Tuning a minibinder against an enoyl reductase domain protein

The starting design is a 71-residue minibinder with four helices. It lays its first helix and the following loop against an enoyl reductase (ER) domain-containing protein from Alphaproteobacteria, with further contacts from its other helices and loops.

Target sequence, possibly a single domain of the protein: MKGMTVEYLLNRTHKVQPGEDVLFWAASGGVGQLAGQWGRHLGARMIGVTSGPENCAAILKLGYADAIDRKREDVAARVRELTGGKGVSVVYDSVGAASFEASIKSLARYGLFVSFGATTGEAPPVPPSLLQKSGSLYFTRPTLADYVADRADLLASAAAVFDLVARGVLSVNINQRFPLAEVAAAHRALESGQTTGSTVLIP

Starting binder: GERARRLAEKAVKFFAFHEEELSLDEAVDVFLEILDVTEDEFEKALKYIEENYDDPELIEFARSVLRKKRS

This is the structural model for those sequences.
Amino acid sequence: MKGMTVEYLLNRTHKVQPGEDVLFWAASGGVGQLAGQWGRHLGARMIGVTSGPENCAAILKLGYADAIDRKREDVAARVRELTGGKGVSVVYDSVGAASFEASIKSLARYGLFVSFGATTGEAPPVPPSLLQKSGSLYFTRPTLADYVADRADLLASAAAVFDLVARGVLSVNINQRFPLAEVAAAHRALESGQTTGSTVLIP
Amino acid sequence: GERARRLAEKAVKFFAFHEEELSLDEAVDVFLEILDVTEDEFEKALKYIEENYDDPELIEFARSVLRKKRS
Repeated sequence: MKGMTVEYLLNRTHKVQPGEDVLFWAASGGVGQLAGQWGRHLGARMIGVTSGPENCAAILKLGYADAIDRKREDVAARVRELTGGKGVSVVYDSVGAASFEASIKSLARYGLFVSFGATTGEAPPVPPSLLQKSGSLYFTRPTLADYVADRADLLASAAAVFDLVARGVLSVNINQRFPLAEVAAAHRALESGQTTGSTVLIP
Repeated sequence: GERARRLAEKAVKFFAFHEEELSLDEAVDVFLEILDVTEDEFEKALKYIEENYDDPELIEFARSVLRKKRS
């Protein structure tokens, strides 16, 4: 999982404040799941974009205040409805080309566009006049390498992630990623059978 | 026993949340900087991990922590 990416996005690229409206793309992904939990911990109103009713339900359980199904809804229109017409203060966009217009339209005046991935291709070129016309926006394209270039920053970032993990603020299905070997060994023994006897499985 | 299990679980969680963003050497160094463990404590935690998990990357991380602690 990418704990340090979530750390620098929400703490350092933009210091997310209590009460902020935040749009997060790919909210069902690994980064998006952590961002929902971390953003809720920071007191932000996290608005997640995902696809399908199951994914929408899942991210709401993780800490997103709202979920937008991009296959059934106009994302920017829904953001405006959810924010009383104002828009969000920050957009975290890992999608790139396909989400660029919706992200621009979702931002409040003086809002920040954080482009941190390009799963559908790079965002189009951003002329300065687009930022002006769309509400005096800010735009950044951060990378983890810069945010942990100094060893002190790397240690602080990793420690901040682990602190929230230890406190139970961040959780994911670790048992699915690292299943206990005892359960796997018992299943293998049961499945292998024996030619001359039987194996008793004691859970 | 219980202290070894708890330390092992901390190591598993640390690895789970950082393994995509740190190299093995970085993860080992950062883990040891964040957590103040003795060689003896981690020997017991490593035995627990080897007995209770079969993920090869997790096991190599834990073995590397012990090797680094011993060096």

Binder helix 1 covers a nonpolar surface that includes target Phe162, Val165, Ile174 and Phe178. Next comes an acidic loop, which hydrogen bonds to the backbone of the target's first few residues. Helix 2 rests against target Leu155, Ala158 and Ala159, while binder residues 52 to 58 lie around target Phe178 and form salt bridges with target Arg177 and Arg188.

All structures and changes in binding described here are computed predictions, not laboratory measurements. Each round alters the parent, meaning the best design so far. Substitutions are always in the binder, and target residues are identified as such.

Round 1 makes Ala16Lys in helix 1. The alanine touches target Ile174 and Phe178 and shares a backbone hydrogen bond with target Met1. The variant ranks lower and is set aside. Lysine keeps the hydrogen bond and the contact with target Ile174, but the binder shifts, and its residues 12, 15 and 16 all leave target Phe178. A long, charged side chain probably sits poorly against this nonpolar patch.

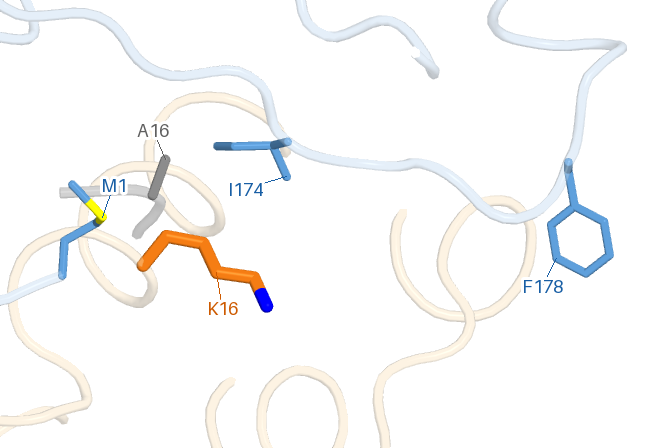
Ala16Lys with target Met1, Ile174 and Phe178, showing the old side chain in gray, the new one in orange and target residues in blue. In every panel, a dashed line is a polar contact in that particular model; a bond that most other predictions lack is treated as absent in the text.

Round 2 tries Phe17Leu, also in helix 1, where the ring lies among target Met1, Leu34, Val165, Leu170, Ser171 and Ile174. Predicted affinity is essentially unchanged, and the parent stays. Leucine retains a backbone hydrogen bond to target Gly3 and meets target Val161, Phe162, Val165 and Val172, while binder His18 loses target Met4. One set of nonpolar contacts seems to stand in for another.

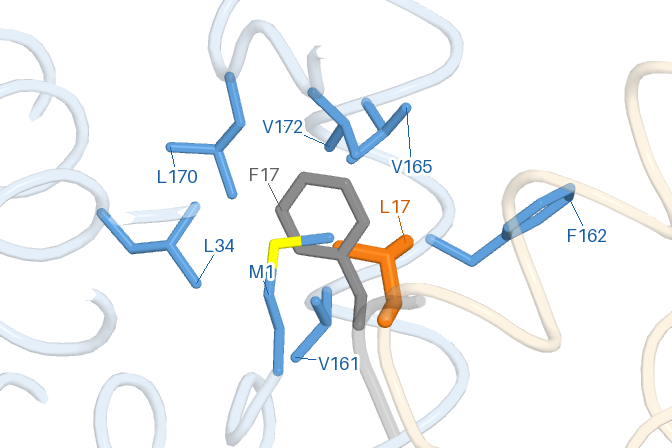
Phe17Leu among target Met1, Leu34, Val161, Phe162, Val165, Leu170 and Val172.

Round 3 combines Glu33Arg + Leu35Ala + Glu57Arg. Glu33 in helix 2 leans on target Leu155, the loop residue Leu35 touches target Phe162, and Glu57 in helix 4 pairs with target Arg177. The design underperforms badly in silico and is dropped. It cannot be placed reliably on the target, so its contacts are unknown. Lost nonpolar packing or repulsion from target arginines could contribute, but the three effects cannot be separated.

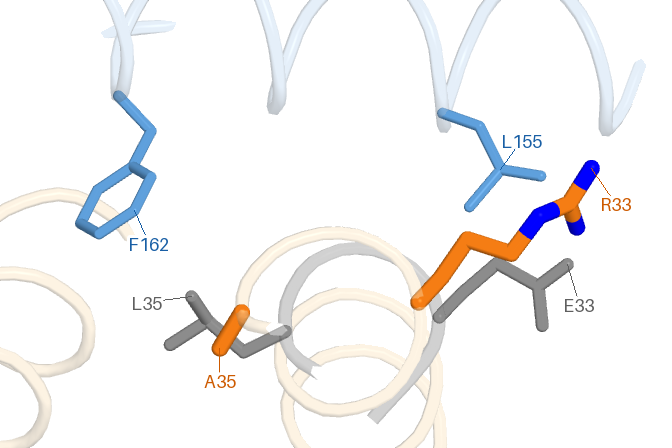
Glu33Arg and Leu35Ala with target Leu155 and Phe162.

Round 4 introduces Lys13Ile in helix 1, where lysine lies along target Val165 and Ile174. Predicted affinity falls, so lysine stays. Isoleucine keeps both neighbors and adds target Leu180 and Val183. Elsewhere, however, binder Asn52 loses its backbone hydrogen bond to target Ala181, and binder Asp54 its salt bridge to target Arg188. Extra local packing may come at the expense of these polar links.

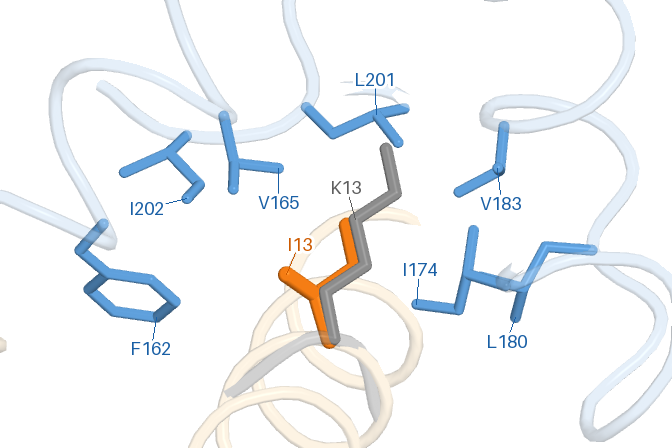
Lys13Ile near target Val165, Ile174, Leu180 and Val183, with the old binder overlaid on the new pose.

Round 5 alters helix 2 with Glu26Lys + Ile34Val. Glu26 only grazes target Leu154, whereas Ile34 sits against target Ala158 and Ala159. The pair ranks far lower and is discarded. No dependable binding arrangement emerges. Valine may be too short to reach the small target alanines, although the charge reversal could also be responsible.

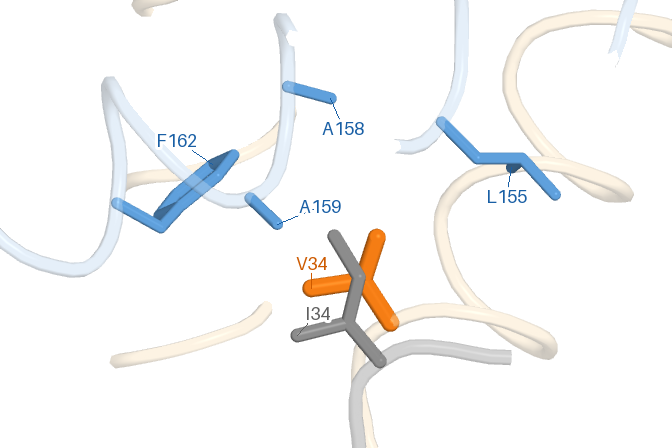
Ile34Val with target Leu155, Ala158, Ala159 and Phe162.

Round 6 tests Phe17Trp + Leu58Met. Phe17 occupies the nonpolar site around target Leu34 and Val165, and Leu58 in helix 4 touches target Phe178. Predicted affinity falls sharply, and the parent stands. The modelled complex is too uncertain to read. Tryptophan might overfill its site, but its effect is entangled with that of the methionine.

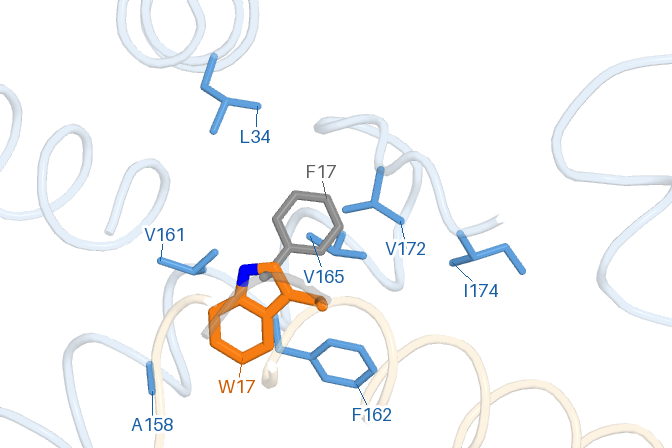
Phe17Trp with target Leu34, Val161, Phe162, Val165, Val172 and Ile174.

Round 7 makes Leu7Ala, at a helix 1 position with no consistent target contact. The variant ranks far below the parent and is not kept. It has no reliable placement, and interface contacts do not explain the loss. One possibility is that leucine supports the binder's own fold.

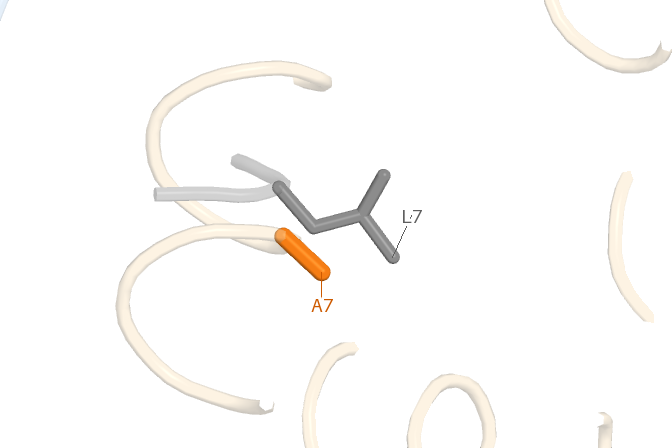
Leu7Ala, with no target residue near enough to draw.

Round 8 pairs Thr38Ser + Glu57Gly. Thr38 lies in a loop without a regular target partner, and Glu57 forms a salt bridge with target Arg177. This design outperforms the parent in silico and takes its place. Neither new residue holds a contact with the target, so the contacts leave the gain unexplained, and neither substitution can claim it alone. The salt bridge from position 57 does appear dispensable.

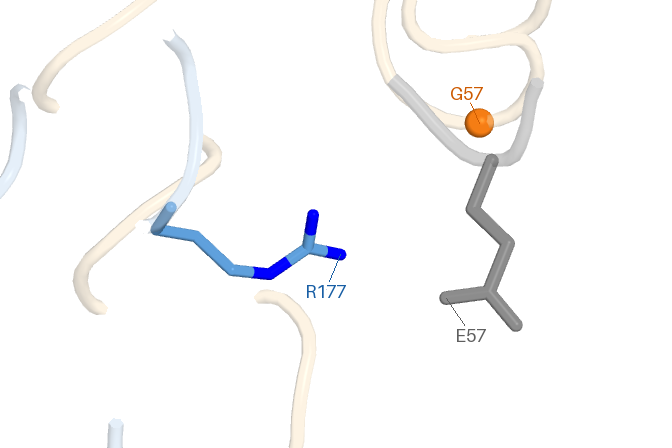
Glu57Gly with target Arg177.

Round 9 applies Glu9Leu + Phe15Met + Glu21Tyr. Glu9 has no lasting target contact, and Phe15 touches target Phe178. Glu21 nestles against target Lys2, Met4 and Leu144, hydrogen bonding to the backbone of target Gly3, Met4 and Thr5 and to that threonine's side chain. The result is a steep fall in predicted affinity, and all three are dropped. No trustworthy pose is found. Tyrosine is unlikely to reproduce the carboxylate's hydrogen bonds, a plausible cause that this round does not isolate.

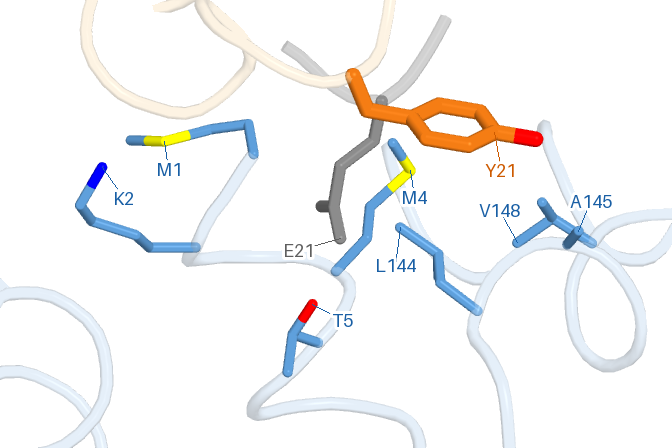
Glu21Tyr with target Met1, Lys2, Met4, Thr5 and Leu144.

Round 10 makes Glu19Tyr + Glu20Ala + Glu26Leu. In the current parent, Glu19 pairs with target Arg177, Glu20 touches target Lys2 and hydrogen bonds to the backbone of target Met1, and Glu26 skims target Leu154. The variant underperforms by a wide margin in silico and is set aside. Leu26 settles against target Leu154, but Tyr19 and Ala20 merely brush the start of the target chain, and helix 1 loses contacts too. The added packing probably cannot repay the loop's lost polar interactions.

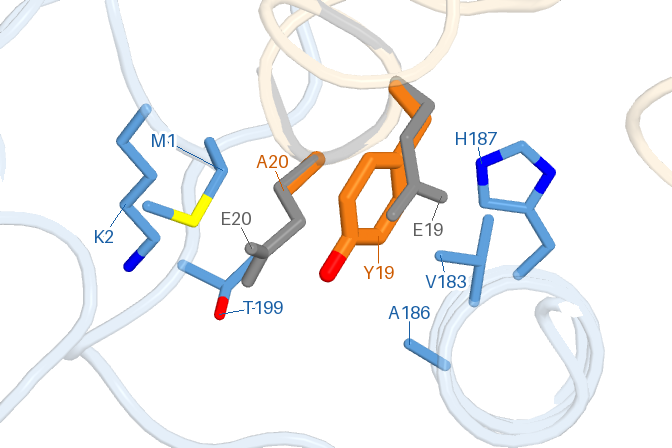
Glu19Tyr and Glu20Ala with target residues including Met1 and Lys2, the old binder overlaid on the new pose.

Round 11 tries Ala16Lys on the current parent, whose alanine touches target Phe178 and bonds through its backbone to target Met1. It ranks lower and is not retained. Lysine keeps that bond and reaches target Ile174, but binder residues 12, 15 and 16 again lose target Phe178, and Glu19 parts from target Arg177. The repeat suggests that lysine suits this site poorly in either background.

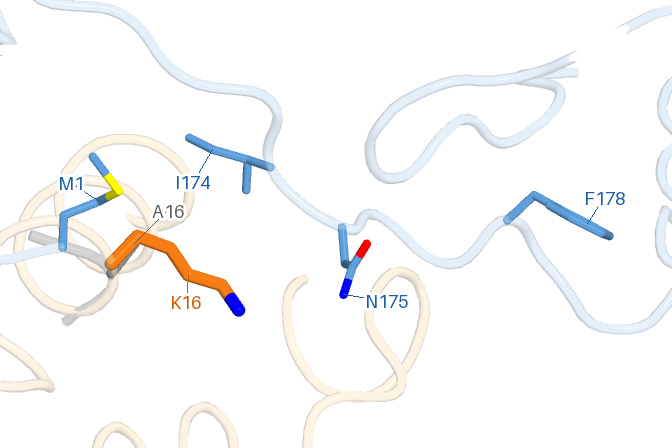
Ala16Lys with target Met1, Ile174, Asn175 and Phe178.

Round 12 combines Glu9Tyr + Phe17Met. Glu9 lacks a steady partner, while Phe17 touches a broad patch including target Leu34, Val165, Leu170, Ser171 and Ile174. Predicted affinity falls, leaving the parent in place. Tyr9 finds no steady partner either. Met17 gains a backbone hydrogen bond to target Gly3 but gives up target Leu170, Ser171 and Ile174, and binder His18 loses its hydrogen bond to target Ala158. Flexible methionine may fit less snugly, though tyrosine could share the blame.

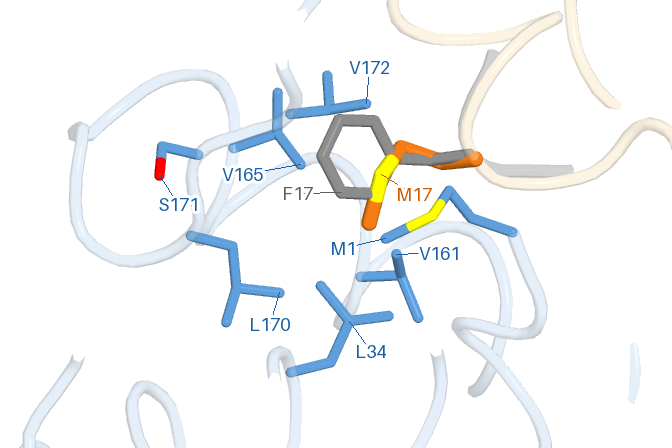
Phe17Met among target Met1, Leu34, Val161, Val165, Leu170, Ser171 and Val172.

Round 13 introduces Ala16Leu + His18Phe + Glu20Asp. Ala16 touches target Phe178, and Glu20 lies against target Met1 and Lys2. His18 sits among target Met4, Ala158 and Val161, hydrogen bonding to that alanine's backbone. The design ranks higher and becomes the parent. Leu16 reaches target Met1, Val172 and Arg177, Phe18 keeps the histidine's neighbors without its hydrogen bond, and Asp20 still bonds to the backbone of target Met1. Fuller nonpolar coverage is a reasonable explanation, but the credit belongs to the three together.

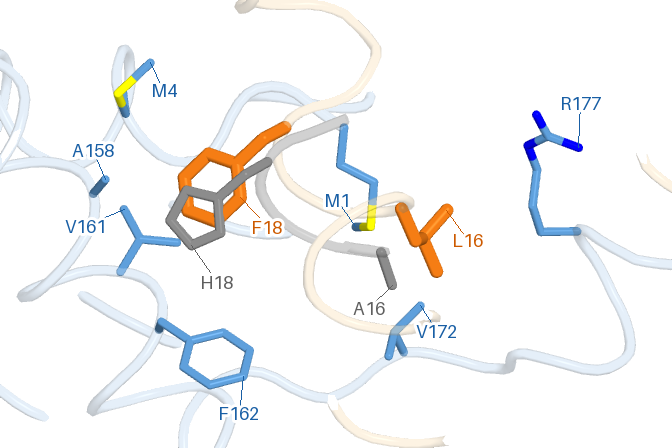
Ala16Leu and His18Phe with target Met1, Met4, Ala158, Val161, Val172 and Arg177.

Round 14 makes Leu16Gln, replacing the side chain that touches target Met1, Val172 and Arg177. Predicted affinity falls a long way, so leucine remains. Glutamine preserves the backbone hydrogen bond to target Met1 but rests only against target Arg177. Binder Val12 and Phe15 lose target Phe178, and Lys13 loses target Ile174. Because glutamine and leucine are similar in size, polarity is the likely problem, consistent with the lysine results.

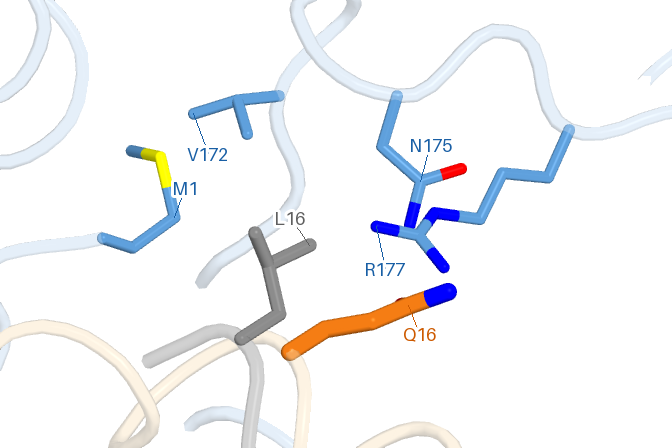
Leu16Gln with target Met1, Val172, Asn175 and Arg177.

Round 15 tries Phe17Leu on the current parent, where the ring contacts target Met1, Leu34, Val161, Val165, Leu170 and Val172. The variant outperforms the parent in silico and is carried forward. Leucine lies against target Val161, Phe162 and Val165 and makes a backbone hydrogen bond to target Gly3, which binder Phe18 now touches as well. The same substitution is neutral in round 2, so its value seems to depend on context, perhaps on the new neighbors at positions 16 and 18.

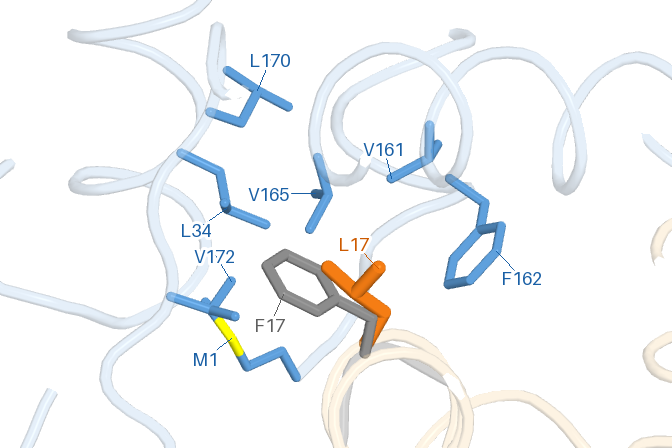
Phe17Leu with target Met1, Leu34, Val161, Phe162, Val165, Leu170 and Val172.

Round 16 tests Glu19Thr + Asp55Gly. Both loop residues form salt bridges with target Arg177, and Asp55 also touches target Phe178. The design ranks far lower and is dropped. Thr19 hydrogen bonds to target Met1, Gly55 has no stable contact, and the binder shifts, separating Phe15 from target Phe178 and Asn52 from target Ala181. Removing both acidic partners of target Arg177 probably loosens this side of the modelled interface, although glycine's flexibility may also matter.

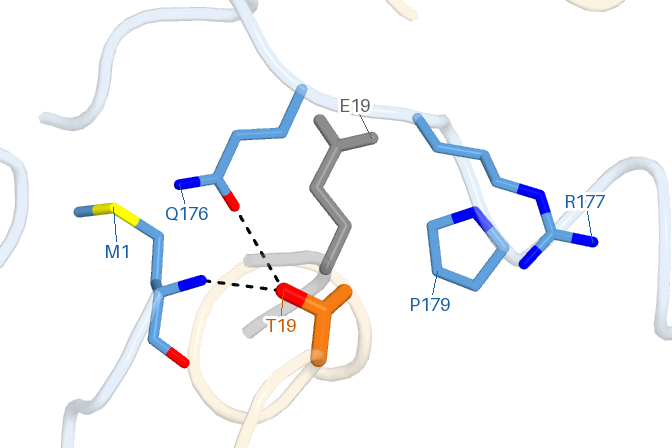
Glu19Thr near target Met1, Gln176, Arg177 and Pro179, with the old binder overlaid on the new pose.

The best design overall comes from round 15 and carries Ala16Leu + Phe17Leu + His18Phe + Glu20Asp + Thr38Ser + Glu57Gly. It ranks far higher than the starting design, and its interface is predicted with confidence.

Final binder: GERARRLAEKAVKFFLLFEDELSLDEAVDVFLEILDVSEDEFEKALKYIEENYDDPGLIEFARSVLRKKRS

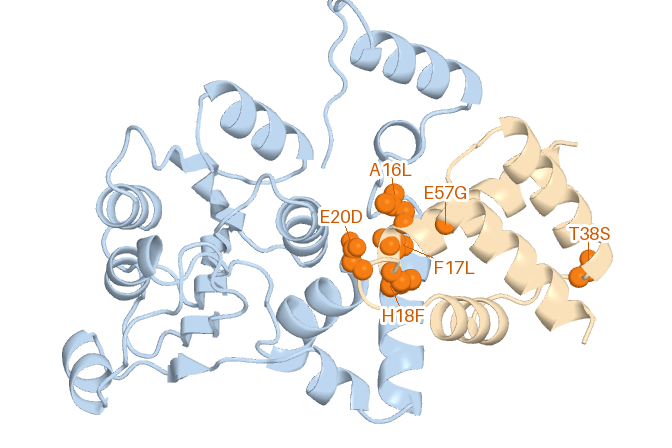
The whole final complex, with the target in pale blue, the binder in pale orange and side chains that differ from the start as orange spheres.

For this target, the predictions favor a nonpolar end to helix 1: Leu16 against target Met1, Val172 and Phe178, Leu17 against target Val161, Phe162 and Val165, and Phe18 against target Met4 and Ala158. They disfavor lysine or glutamine at position 16. At position 17, leucine matches or beats phenylalanine, while methionine and tryptophan appear only in lower-ranking combinations. Around this center, the best model keeps binder Val12, Phe15, Tyr53 and Leu58 on target Phe178, Ile34 on target Ala158 and Ala159, and Phe14 and Leu35 on target Phe162.

The predictions also favor acidic side chains at the rim, with Asp20 and Glu21 bonding to the start of the target chain, Glu19 and Asp55 pairing with target Arg177, and Asp54 pairing with target Arg188. None of these is tested alone, and the acid at position 57 can be spared. The models argue against trading these polar links for extra nonpolar contact, against isoleucine in place of Lys13, and against trimming Leu7 to alanine, even though it makes no steady contact with the target.